Scientist: The binder covers a mostly helical surface on a histidine-containing phosphotransfer protein from Gossypium. Numbering is sequential along each chain, VH and VL included.

The target is: MYFKDSTAFLETIEEAMKTIPIDSIIVDNILHQLKGSSASVGANKVLKEVNKITRQVLGKGNLEGTKASILKLRKEYDSFKAKLEPYFQANSVAQVK

The starting antibody Fv is: VH: QVQLKESGPGLVAPSQSLSITCTVSGFSLADAYVNWVRQPPGKGLEWLGMIYPDGTTYYNSALKSRLSISKDNSKSQVFLKMNSLHTDDTARYYCARDFFSLMIYWGQGTTLTVSS VL: DIQMTQSPASLSASVGETVTITCRASGNDDDDVAWYQQKQGKSPQLLVYYVDNLKDGVPSRFSGSGSGTQYSLKINSLQPEDFGSYYCQHNTGITNTFGGGTKLEIK

Modelled complex:
Amino acid sequence: MYFKDSTAFLETIEEAMKTIPIDSIIVDNILHQLKGSSASVGANKVLKEVNKITRQVLGKGNLEGTKASILKLRKEYDSFKAKLEPYFQANSVAQVK
Amino acid sequence: QVQLKESGPGLVAPSQSLSITCTVSGFSLADAYVNWVRQPPGKGLEWLGMIYPDGTTYYNSALKSRLSISKDNSKSQVFLKMNSLHTDDTARYYCARDFFSLMIYWGQGTTLTVSS
Amino acid sequence: DIQMTQSPASLSASVGETVTITCRASGNDDDDVAWYQQKQGKSPQLLVYYVDNLKDGVPSRFSGSGSGTQYSLKINSLQPEDFGSYYCQHNTGITNTFGGGTKLEIK
Repeated sequence: MYFKDSTAFLETIEEAMKTIPIDSIIVDNILHQLKGSSASVGANKVLKEVNKITRQVLGKGNLEGTKASILKLRKEYDSFKAKLEPYFQANSVAQVK
Repeated sequence: QVQLKESGPGLVAPSQSLSITCTVSGFSLADAYVNWVRQPPGKGLEWLGMIYPDGTTYYNSALKSRLSISKDNSKSQVFLKMNSLHTDDTARYYCARDFFSLMIYWGQGTTLTVSS
Repeated sequence: DIQMTQSPASLSASVGETVTITCRASGNDDDDVAWYQQKQGKSPQLLVYYVDNLKDGVPSRFSGSGSGTQYSLKINSLQPEDFGSYYCQHNTGITNTFGGGTKLEIK
């Protein structure tokens, strides 16, 4: 389920940012998962923030910018979830025949 | 050192199936994202699909019905299968390791010719 | 389902010239565009990622730019080793799409 899995991914990347140096394998995996799931459901604003974080992680010495981008990712995700999670659940029930 | 090497049958008849193996070293497939890309002679690159660490796959939508990607982590091998081959499938086939959604490490490629 | 229309398909230029290669995306705004160089007989190599970030080791005469649906790769002061093919690529998060390629030949 997109919202349950993506909430867990967000919690994991938020926690990973507390570790110095950042574990690039963990961050790469979470960003791939968020890209794939967000693209699959059309969460384009979430996807844009994931792409910004990916660029910042690949860049040098940008920890504070990365933290700010993760906060914005959370905001865009929460907005998308608030708007669309009830619709996903309602449509899922209506489509089962 | 990160290395990828493709191996395949070289020549296959139309309507048959293709199986190409990507053998990797210098990293664990259990942690890696691997793409497949092909290039017909004298033409451009075409992305075929990818496989995630957990085995999840995504495909080029135009080819999805004919493609299957799988792997064996213990053998460090990724497999590309393609059914219902036709001559337009003649190409060099590459595997590439993805890191942060970028294809940074590429194999040398292997040529497949589809001909009667 | 993003398509990348790359132009020109071929380009002939002299050492020392400046060239620009363009890609047009079929409607997306996530700016997940990369550029690859492929020399004859070799595998592709990443040059530029996320529009305008040079991969480590790529000479500064290469630069990427663009936003929205229009993206460009510029090569200033061409060197002999720059001849080959160039591809733009878009990543949707689950799929990738390459442009048709530009063959850059020495004149």

What does that surface offer?

Colleague: The target presents a largely nonpolar patch around Val27, Leu31, Val57 and Leu58, polar Asp28, Asn29 and His32, and positive Lys35, Lys48 and Arg55. All structures and outcomes here are model predictions, unchecked by experiment.

Scientist: Take VH Tyr58 to Phe and Leu102 to Tyr, with VL Asp29 to Gly and Asp52 to Glu. Upgrade or downgrade for binding?

Colleague: A large predicted downgrade, with no reliable pose. VL Asp29 originally makes a salt bridge and a backbone hydrogen bond with target Lys48, while the others only graze the target. No single replacement can be blamed.

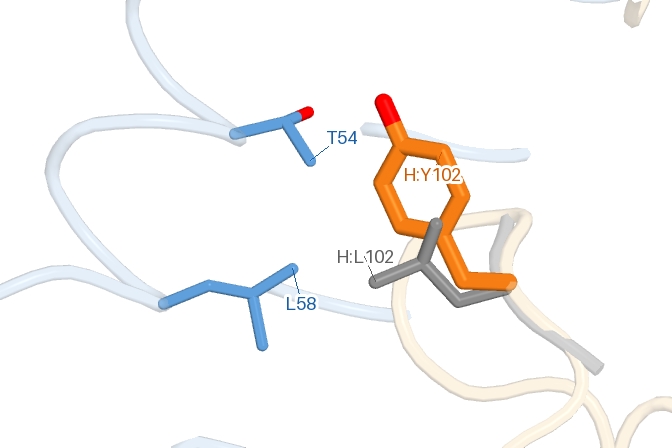
VH Leu102 to Tyr near target Thr54 and Leu58, with the old side chain gray, the new orange and target residues blue. Throughout, dashed lines are the polar contacts of just the one model drawn; only those that persist from model to model count as bonds in the text.

Scientist: Are VH Phe100 to Thr and VL Asp29 to Gln tolerated?

Colleague: No, predicted affinity falls sharply, and the pose is uncertain. Phe100, in CDR-H3, lies against target Ser24, Val27, Asp28, Leu31, Thr54, Val57 and Leu58. Threonine probably cannot fill that space, though Asp29's charge disappears too.

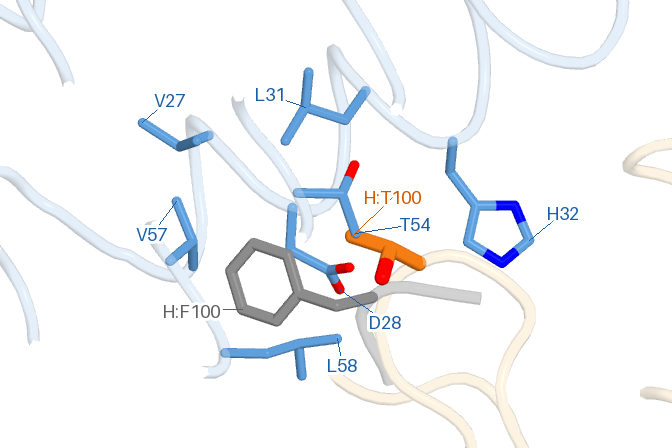
VH Phe100 to Thr near target Val27, Leu31, Val57 and Leu58.

Scientist: Does combining VH Pro53 to Leu and Ser101 to Ile with VL Asn53 to His and Gly93 to Asp lose affinity?

Colleague: Yes, heavily in the prediction, with no dependable placement. Beforehand, VH Ser101 hydrogen-bonds through its backbone to target His32, VL Asn53 meets Arg55, and VH Pro53 and VL Gly93 skim the surface. Larger side chains might crowd these spots.

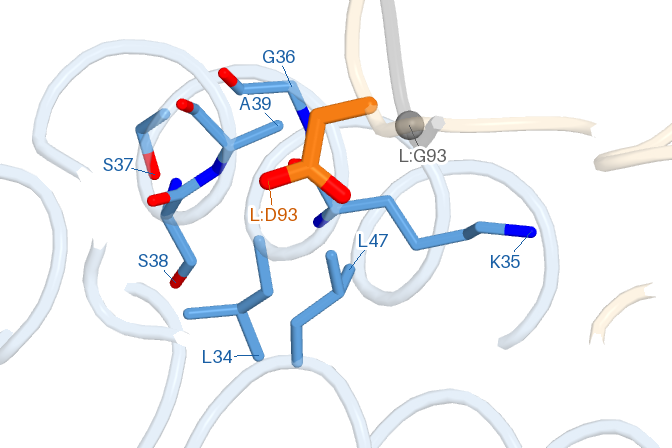
VL Gly93 to Asp, laid onto the earlier design's pose, near target Lys35, Gly36 and Ala39.

Scientist: Is VL Gly93 to Leu alone an upgrade or a downgrade?

Colleague: A large predicted downgrade, without a trustworthy pose. This CDR-L3 glycine sits just off target Lys35, Gly36 and Ala39. I infer that there is little room, or that the loop needs glycine's backbone freedom.

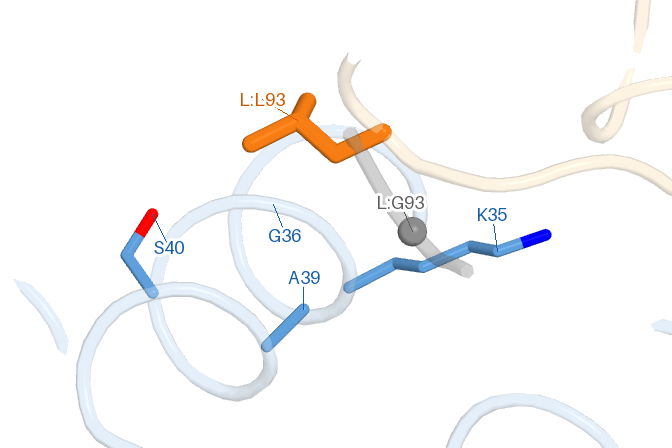
VL Gly93 to Leu near target Lys35, Gly36 and Ala39.

Scientist: Are VH Asp98 to Glu and Leu102 to Val tolerated?

Colleague: No, predicted affinity drops. Glu98 keeps the hydrogen bond to target His32, but Val102 loses a faint contact with Leu58. Despite new contacts elsewhere, VL Tyr50 and Asn91 stop hydrogen-bonding to target Lys35, suggesting an unfavorable shift in fit.

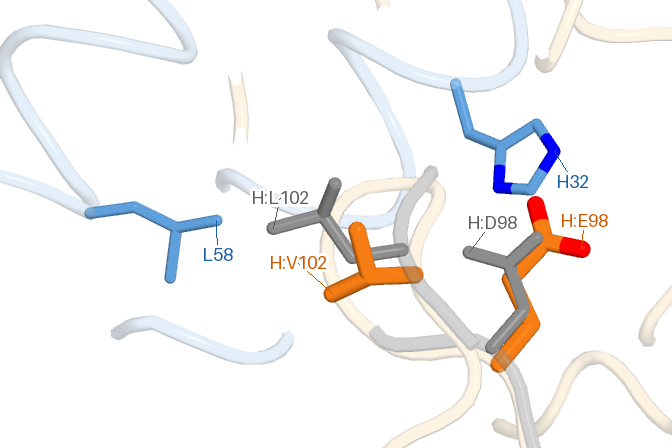
VH Asp98 to Glu and Leu102 to Val near target His32 and Leu58.

Scientist: Does VH Phe99 to Tyr lose affinity?

Colleague: No, predicted affinity is about the same. The ring trades contact with target Asp28 for Leu58, apparently an even exchange. The starting design remains the best design so far.

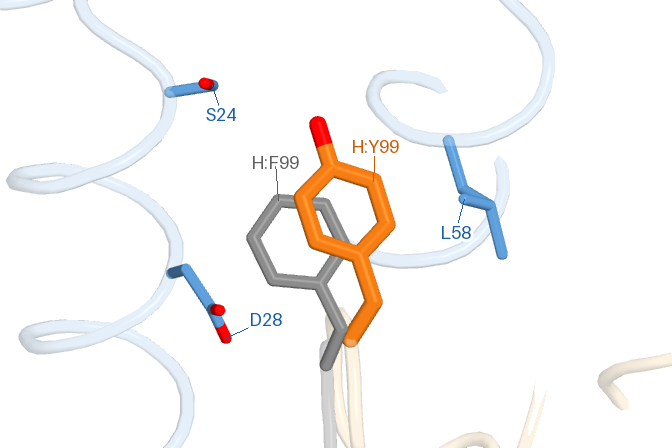
VH Phe99 to Tyr near target Ser24, Asp28 and Leu58.

Scientist: VH Asp31 to Ser with Phe100 to Asn: upgrade or downgrade?

Colleague: A steep predicted downgrade, with the pose unresolved. Asp31 originally rests on target Ile25. I suspect Phe100 more, since a small polar amide poorly replaces a ring against nonpolar side chains.

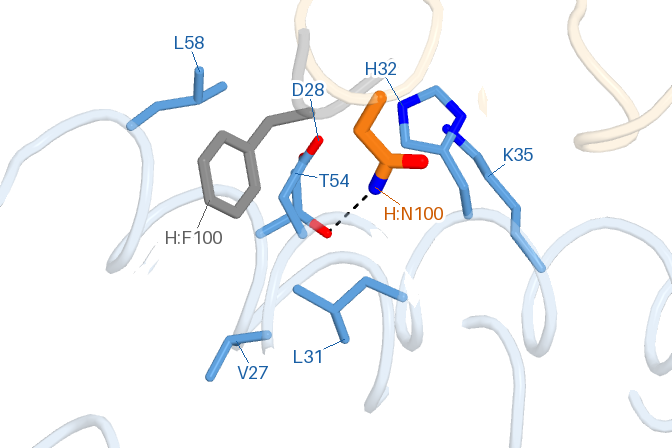
VH Phe100 to Asn near target Val27, Leu31 and Leu58.

Scientist: Is VL Ile94 to Arg tolerated?

Colleague: Yes, and predicted affinity even improves, making this the best design so far. Both side chains lie against target Gly36. VL Asp30 gains contact with target Leu47, while VL Asn91 still touches Lys35 but loses its hydrogen bond. These contacts don't clearly explain the gain.

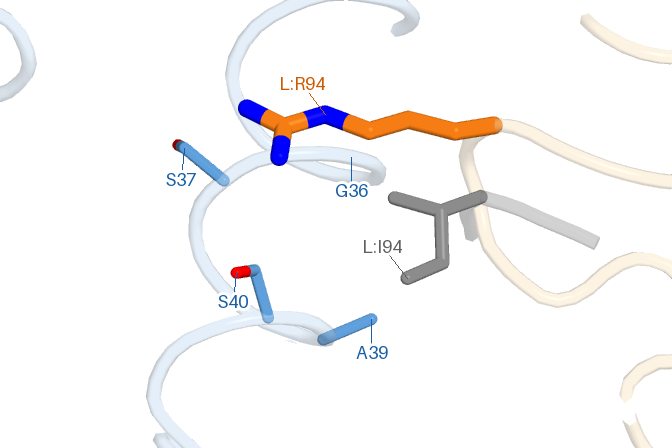
VL Ile94 to Arg near target Gly36, Ser37 and Ser40.

Scientist: From there, do VH Tyr33 to Asp and Tyr52 to Lys, with VL Asp29 to Thr and Arg94 to Tyr, lose affinity?

Colleague: Yes, the predicted loss is large, and no convincing pose emerges. VH Tyr33 hydrogen-bonds to target Asn29 and leans on His32; aspartate lacks its reach and ring. Arg94 also goes, while Tyr52 and Asp29 have only marginal contacts, so the cause is unresolved.

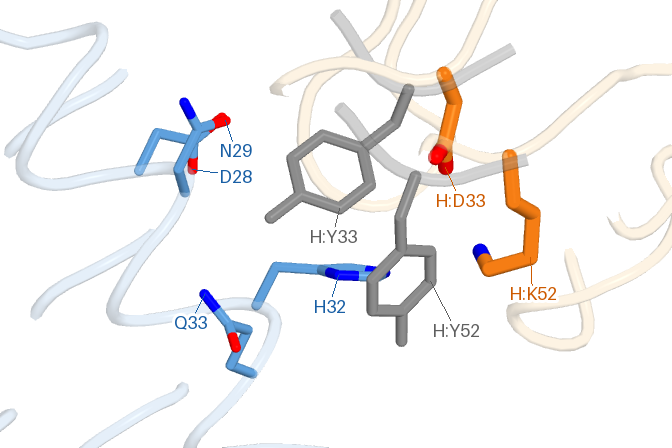
VH Tyr33 to Asp and Tyr52 to Lys near target Asn29, His32 and Gln33.

Scientist: VH Asp98 to Ser with VL Arg94 to Ile: upgrade or downgrade?

Colleague: A large predicted downgrade, lacking a credible pose. The starting design docks with Ile94, which implicates Ser98. Short, neutral serine probably cannot replace the carboxylate's hydrogen bond to target His32.

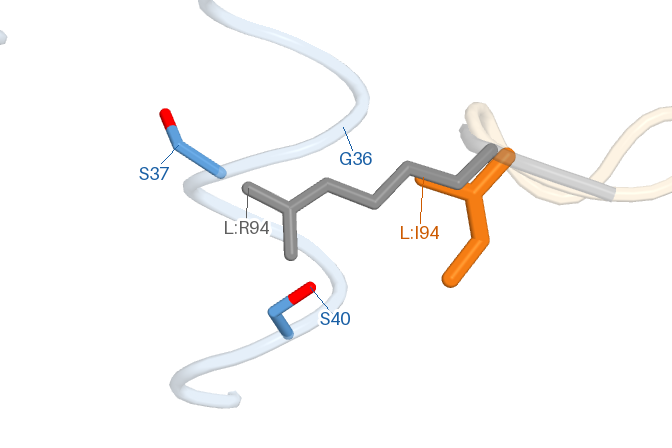
VL Arg94 to Ile near target Gly36, Ser37 and Ser40.

Scientist: Are VL Gly93 to Gln and Arg94 to Tyr tolerated?

Colleague: No, computed affinity plunges, and placement is unreliable. Both original residues sit by target Gly36. Glutamine may present the same difficulty as leucine at 93, though Tyr94 could contribute.

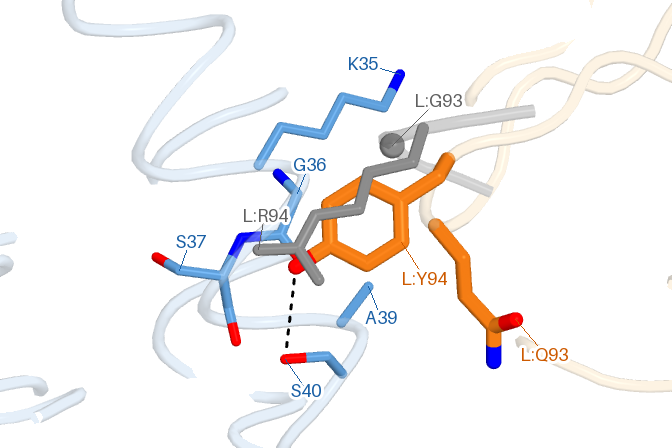
VL Gly93 to Gln and Arg94 to Tyr near target Lys35, Gly36 and Ala39.

Scientist: Do VH Phe99 to Tyr, Phe100 to Trp and Ser101 to Tyr, with VL Arg94 to Ser, lose affinity?

Colleague: Yes, severely in the prediction, leaving no clear pose. Tyr99 alone is neutral. Larger rings may overfill Phe100's patch and Ser101's place against target His32 and Lys35, but Arg94 is removed too.

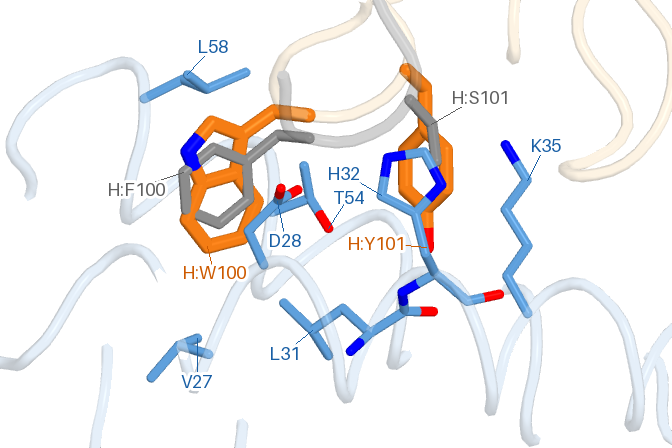
VH Phe100 to Trp and Ser101 to Tyr near target Leu31, His32, Lys35 and Leu58.

Scientist: VH Asp31 to Pro with VL Thr92 to Phe: upgrade or downgrade?

Colleague: Neither; a predicted sideways move, so it isn't kept. Pro31 still touches target Ile25, suggesting that contact needs no charge. Phe92 sits more firmly on Ala39, and VL Asp52 gains a salt bridge to target Arg55, without evident net benefit.

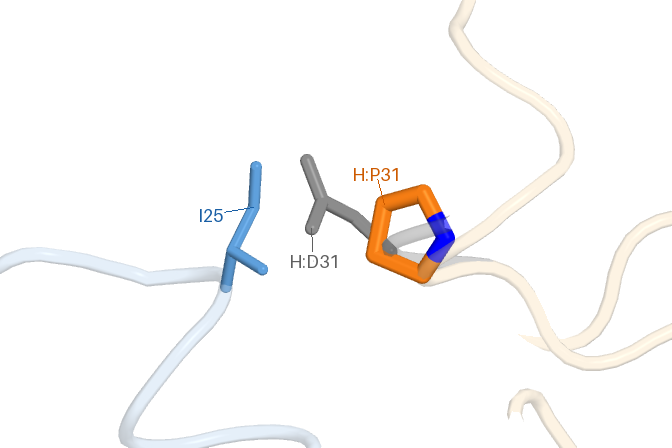
VH Asp31 to Pro near target Ile25.

Scientist: Are VH Asp98 to Val, Phe99 to Tyr, Phe100 to Ala and Ser101 to Tyr tolerated?

Colleague: No, predicted affinity collapses, with no well-defined pose. Valine's side chain cannot hydrogen-bond to target His32, and alanine would leave Phe100's patch mostly uncovered. Either could matter, as could the bulk at 101.

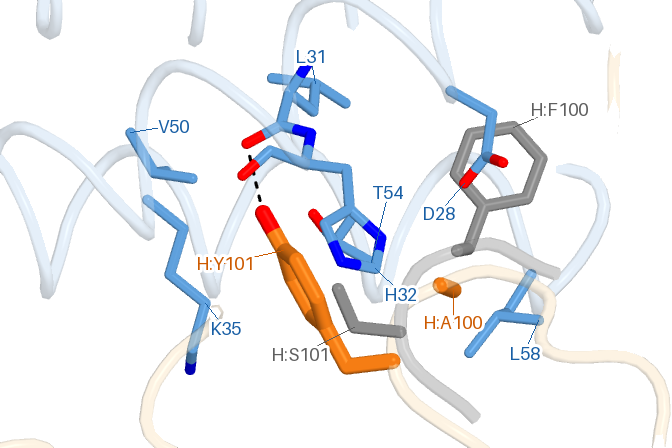
VH Phe100 to Ala and Ser101 to Tyr near target Leu31, His32, Lys35 and Leu58.

Scientist: Does VH Tyr52 to Trp with VL Thr92 to Asn lose affinity?

Colleague: No, it gains predicted affinity and becomes the best design so far. In CDR-H2, tyrosine only brushes target Gln33, whereas the broader tryptophan rests against His32 and Gln33. Asn92, like threonine, hardly reaches Ala39. VL Asp31 and Asp52 gain salt bridges to target Lys48 and Arg55, respectively. Trp52 is a plausible cause, but it isn't isolated.

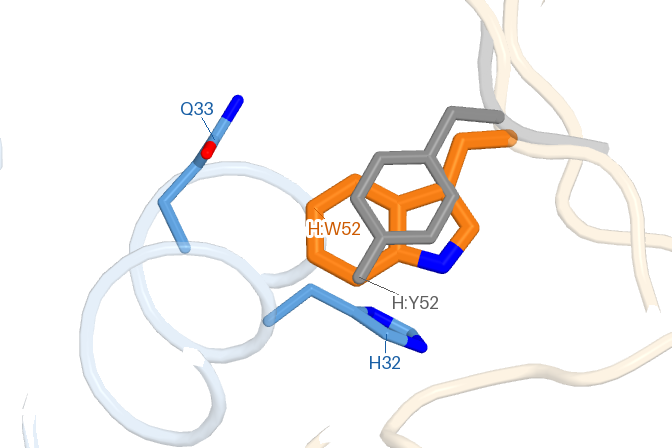
VH Tyr52 to Trp near target His32 and Gln33.

Scientist: Building on that, VH Asp31 to Thr, Asp98 to Tyr and Ser101 to Trp, with VL Tyr49 to Ile: upgrade or downgrade?

Colleague: A large predicted downgrade. Thr31 keeps contact with target Ile25, and Trp101 adds Leu31 and Thr54. But Tyr98 loses the hydrogen bond to His32, and Ile49 gives up tyrosine's contact with Leu58 and hydrogen bond to the Gly59 backbone. The extra packing apparently cannot compensate.

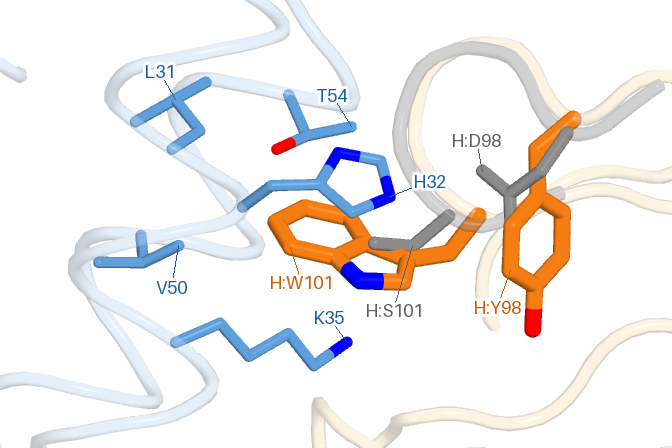
VH Ser101 to Trp and Asp98 to Tyr near target Leu31, His32, Lys35 and Thr54.

Scientist: Are VH Trp52 to Leu and Phe100 to Asn, with VL Asp29 to Tyr and Arg94 to Ser, tolerated?

Colleague: No, expected affinity is far lower, and the pose is uncertain. Phe100's ring is again a suspect, but the residues meeting target Gln33, Lys48 and Gly36 change as well.

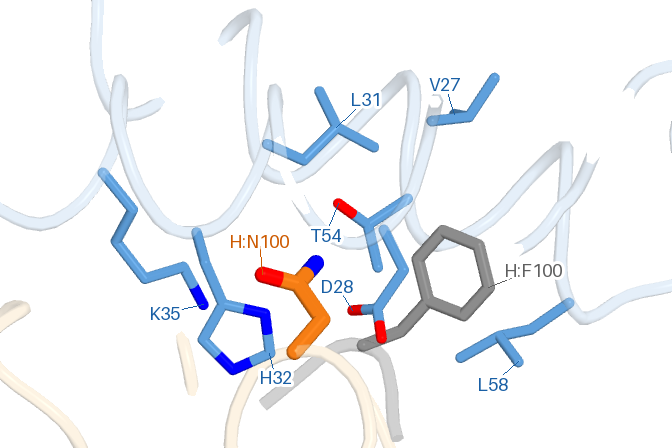
VH Phe100 to Asn, laid onto the earlier design's pose, near target Val27, Leu31 and Leu58.

Scientist: Do VL Asp29 to Ile, Asp31 to Gly, Lys55 to Glu and Asn96 to Trp lose affinity?

Colleague: No, predicted affinity rises, and all are kept. Both aspartates give up salt bridges to target Lys48, and none of the new residues steadily touches the target. VL Asn91 regains its hydrogen bond to Lys35, while VH Ser101 loses contacts with His32 and Lys35. The contacts don't explain the gain; thinning the crowded negative charge in CDR-L1 might help.

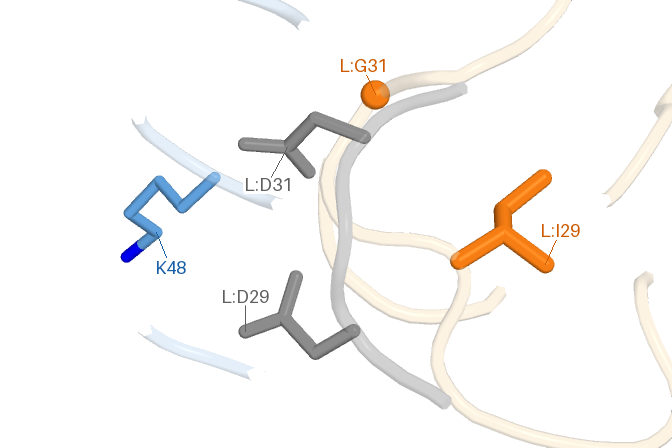
VL Asp31 to Gly and Asp29 to Ile near target Lys48.

Scientist: Which design is best overall?

Colleague: That one, predicted to bind far better than the start, with a confidently modelled interface. It carries VH Trp52 and VL Ile29, Gly31, Glu55, Asn92, Arg94 and Trp96.

Its sequence is: VH: QVQLKESGPGLVAPSQSLSITCTVSGFSLADAYVNWVRQPPGKGLEWLGMIWPDGTTYYNSALKSRLSISKDNSKSQVFLKMNSLHTDDTARYYCARDFFSLMIYWGQGTTLTVSS VL: DIQMTQSPASLSASVGETVTITCRASGNIDGDVAWYQQKQGKSPQLLVYYVDNLEDGVPSRFSGSGSGTQYSLKINSLQPEDFGSYYCQHNNGRTWTFGGGTKLEIK

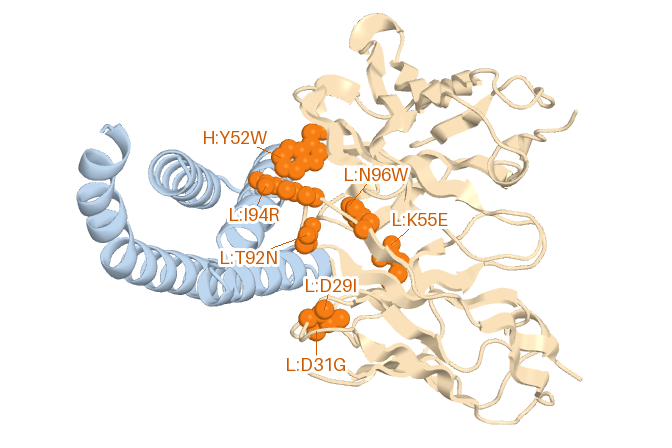
The whole final complex, with the target pale blue, the binder pale orange and side chains differing from the start as orange spheres.

Scientist: What does this target want from a binder?

Colleague: The predictions favor phenylalanine at VH 100 over the target's nonpolar patch, with its backbone hydrogen-bonded to Asp28. Around target Asn29, His32 and Gln33, they favor a short carboxylate at VH 98 and the rings of VH Tyr33 and Trp52. Target Lys35 takes polar partners in VL Asp32 and Asn91, while VL Tyr49 covers target Leu58 and VL Tyr50 covers Asn51, Thr54 and Arg55. Arginine is favored at VL 94, where it ends up hydrogen-bonding to target Ser40. Salt bridges to Lys48 appear dispensable.

The predictions argue against enlarging VL Gly93 or removing the acid at VH 98. They also disfavor replacing VH Phe100 or adding bulk at VH 101, although those replacements only appear alongside others.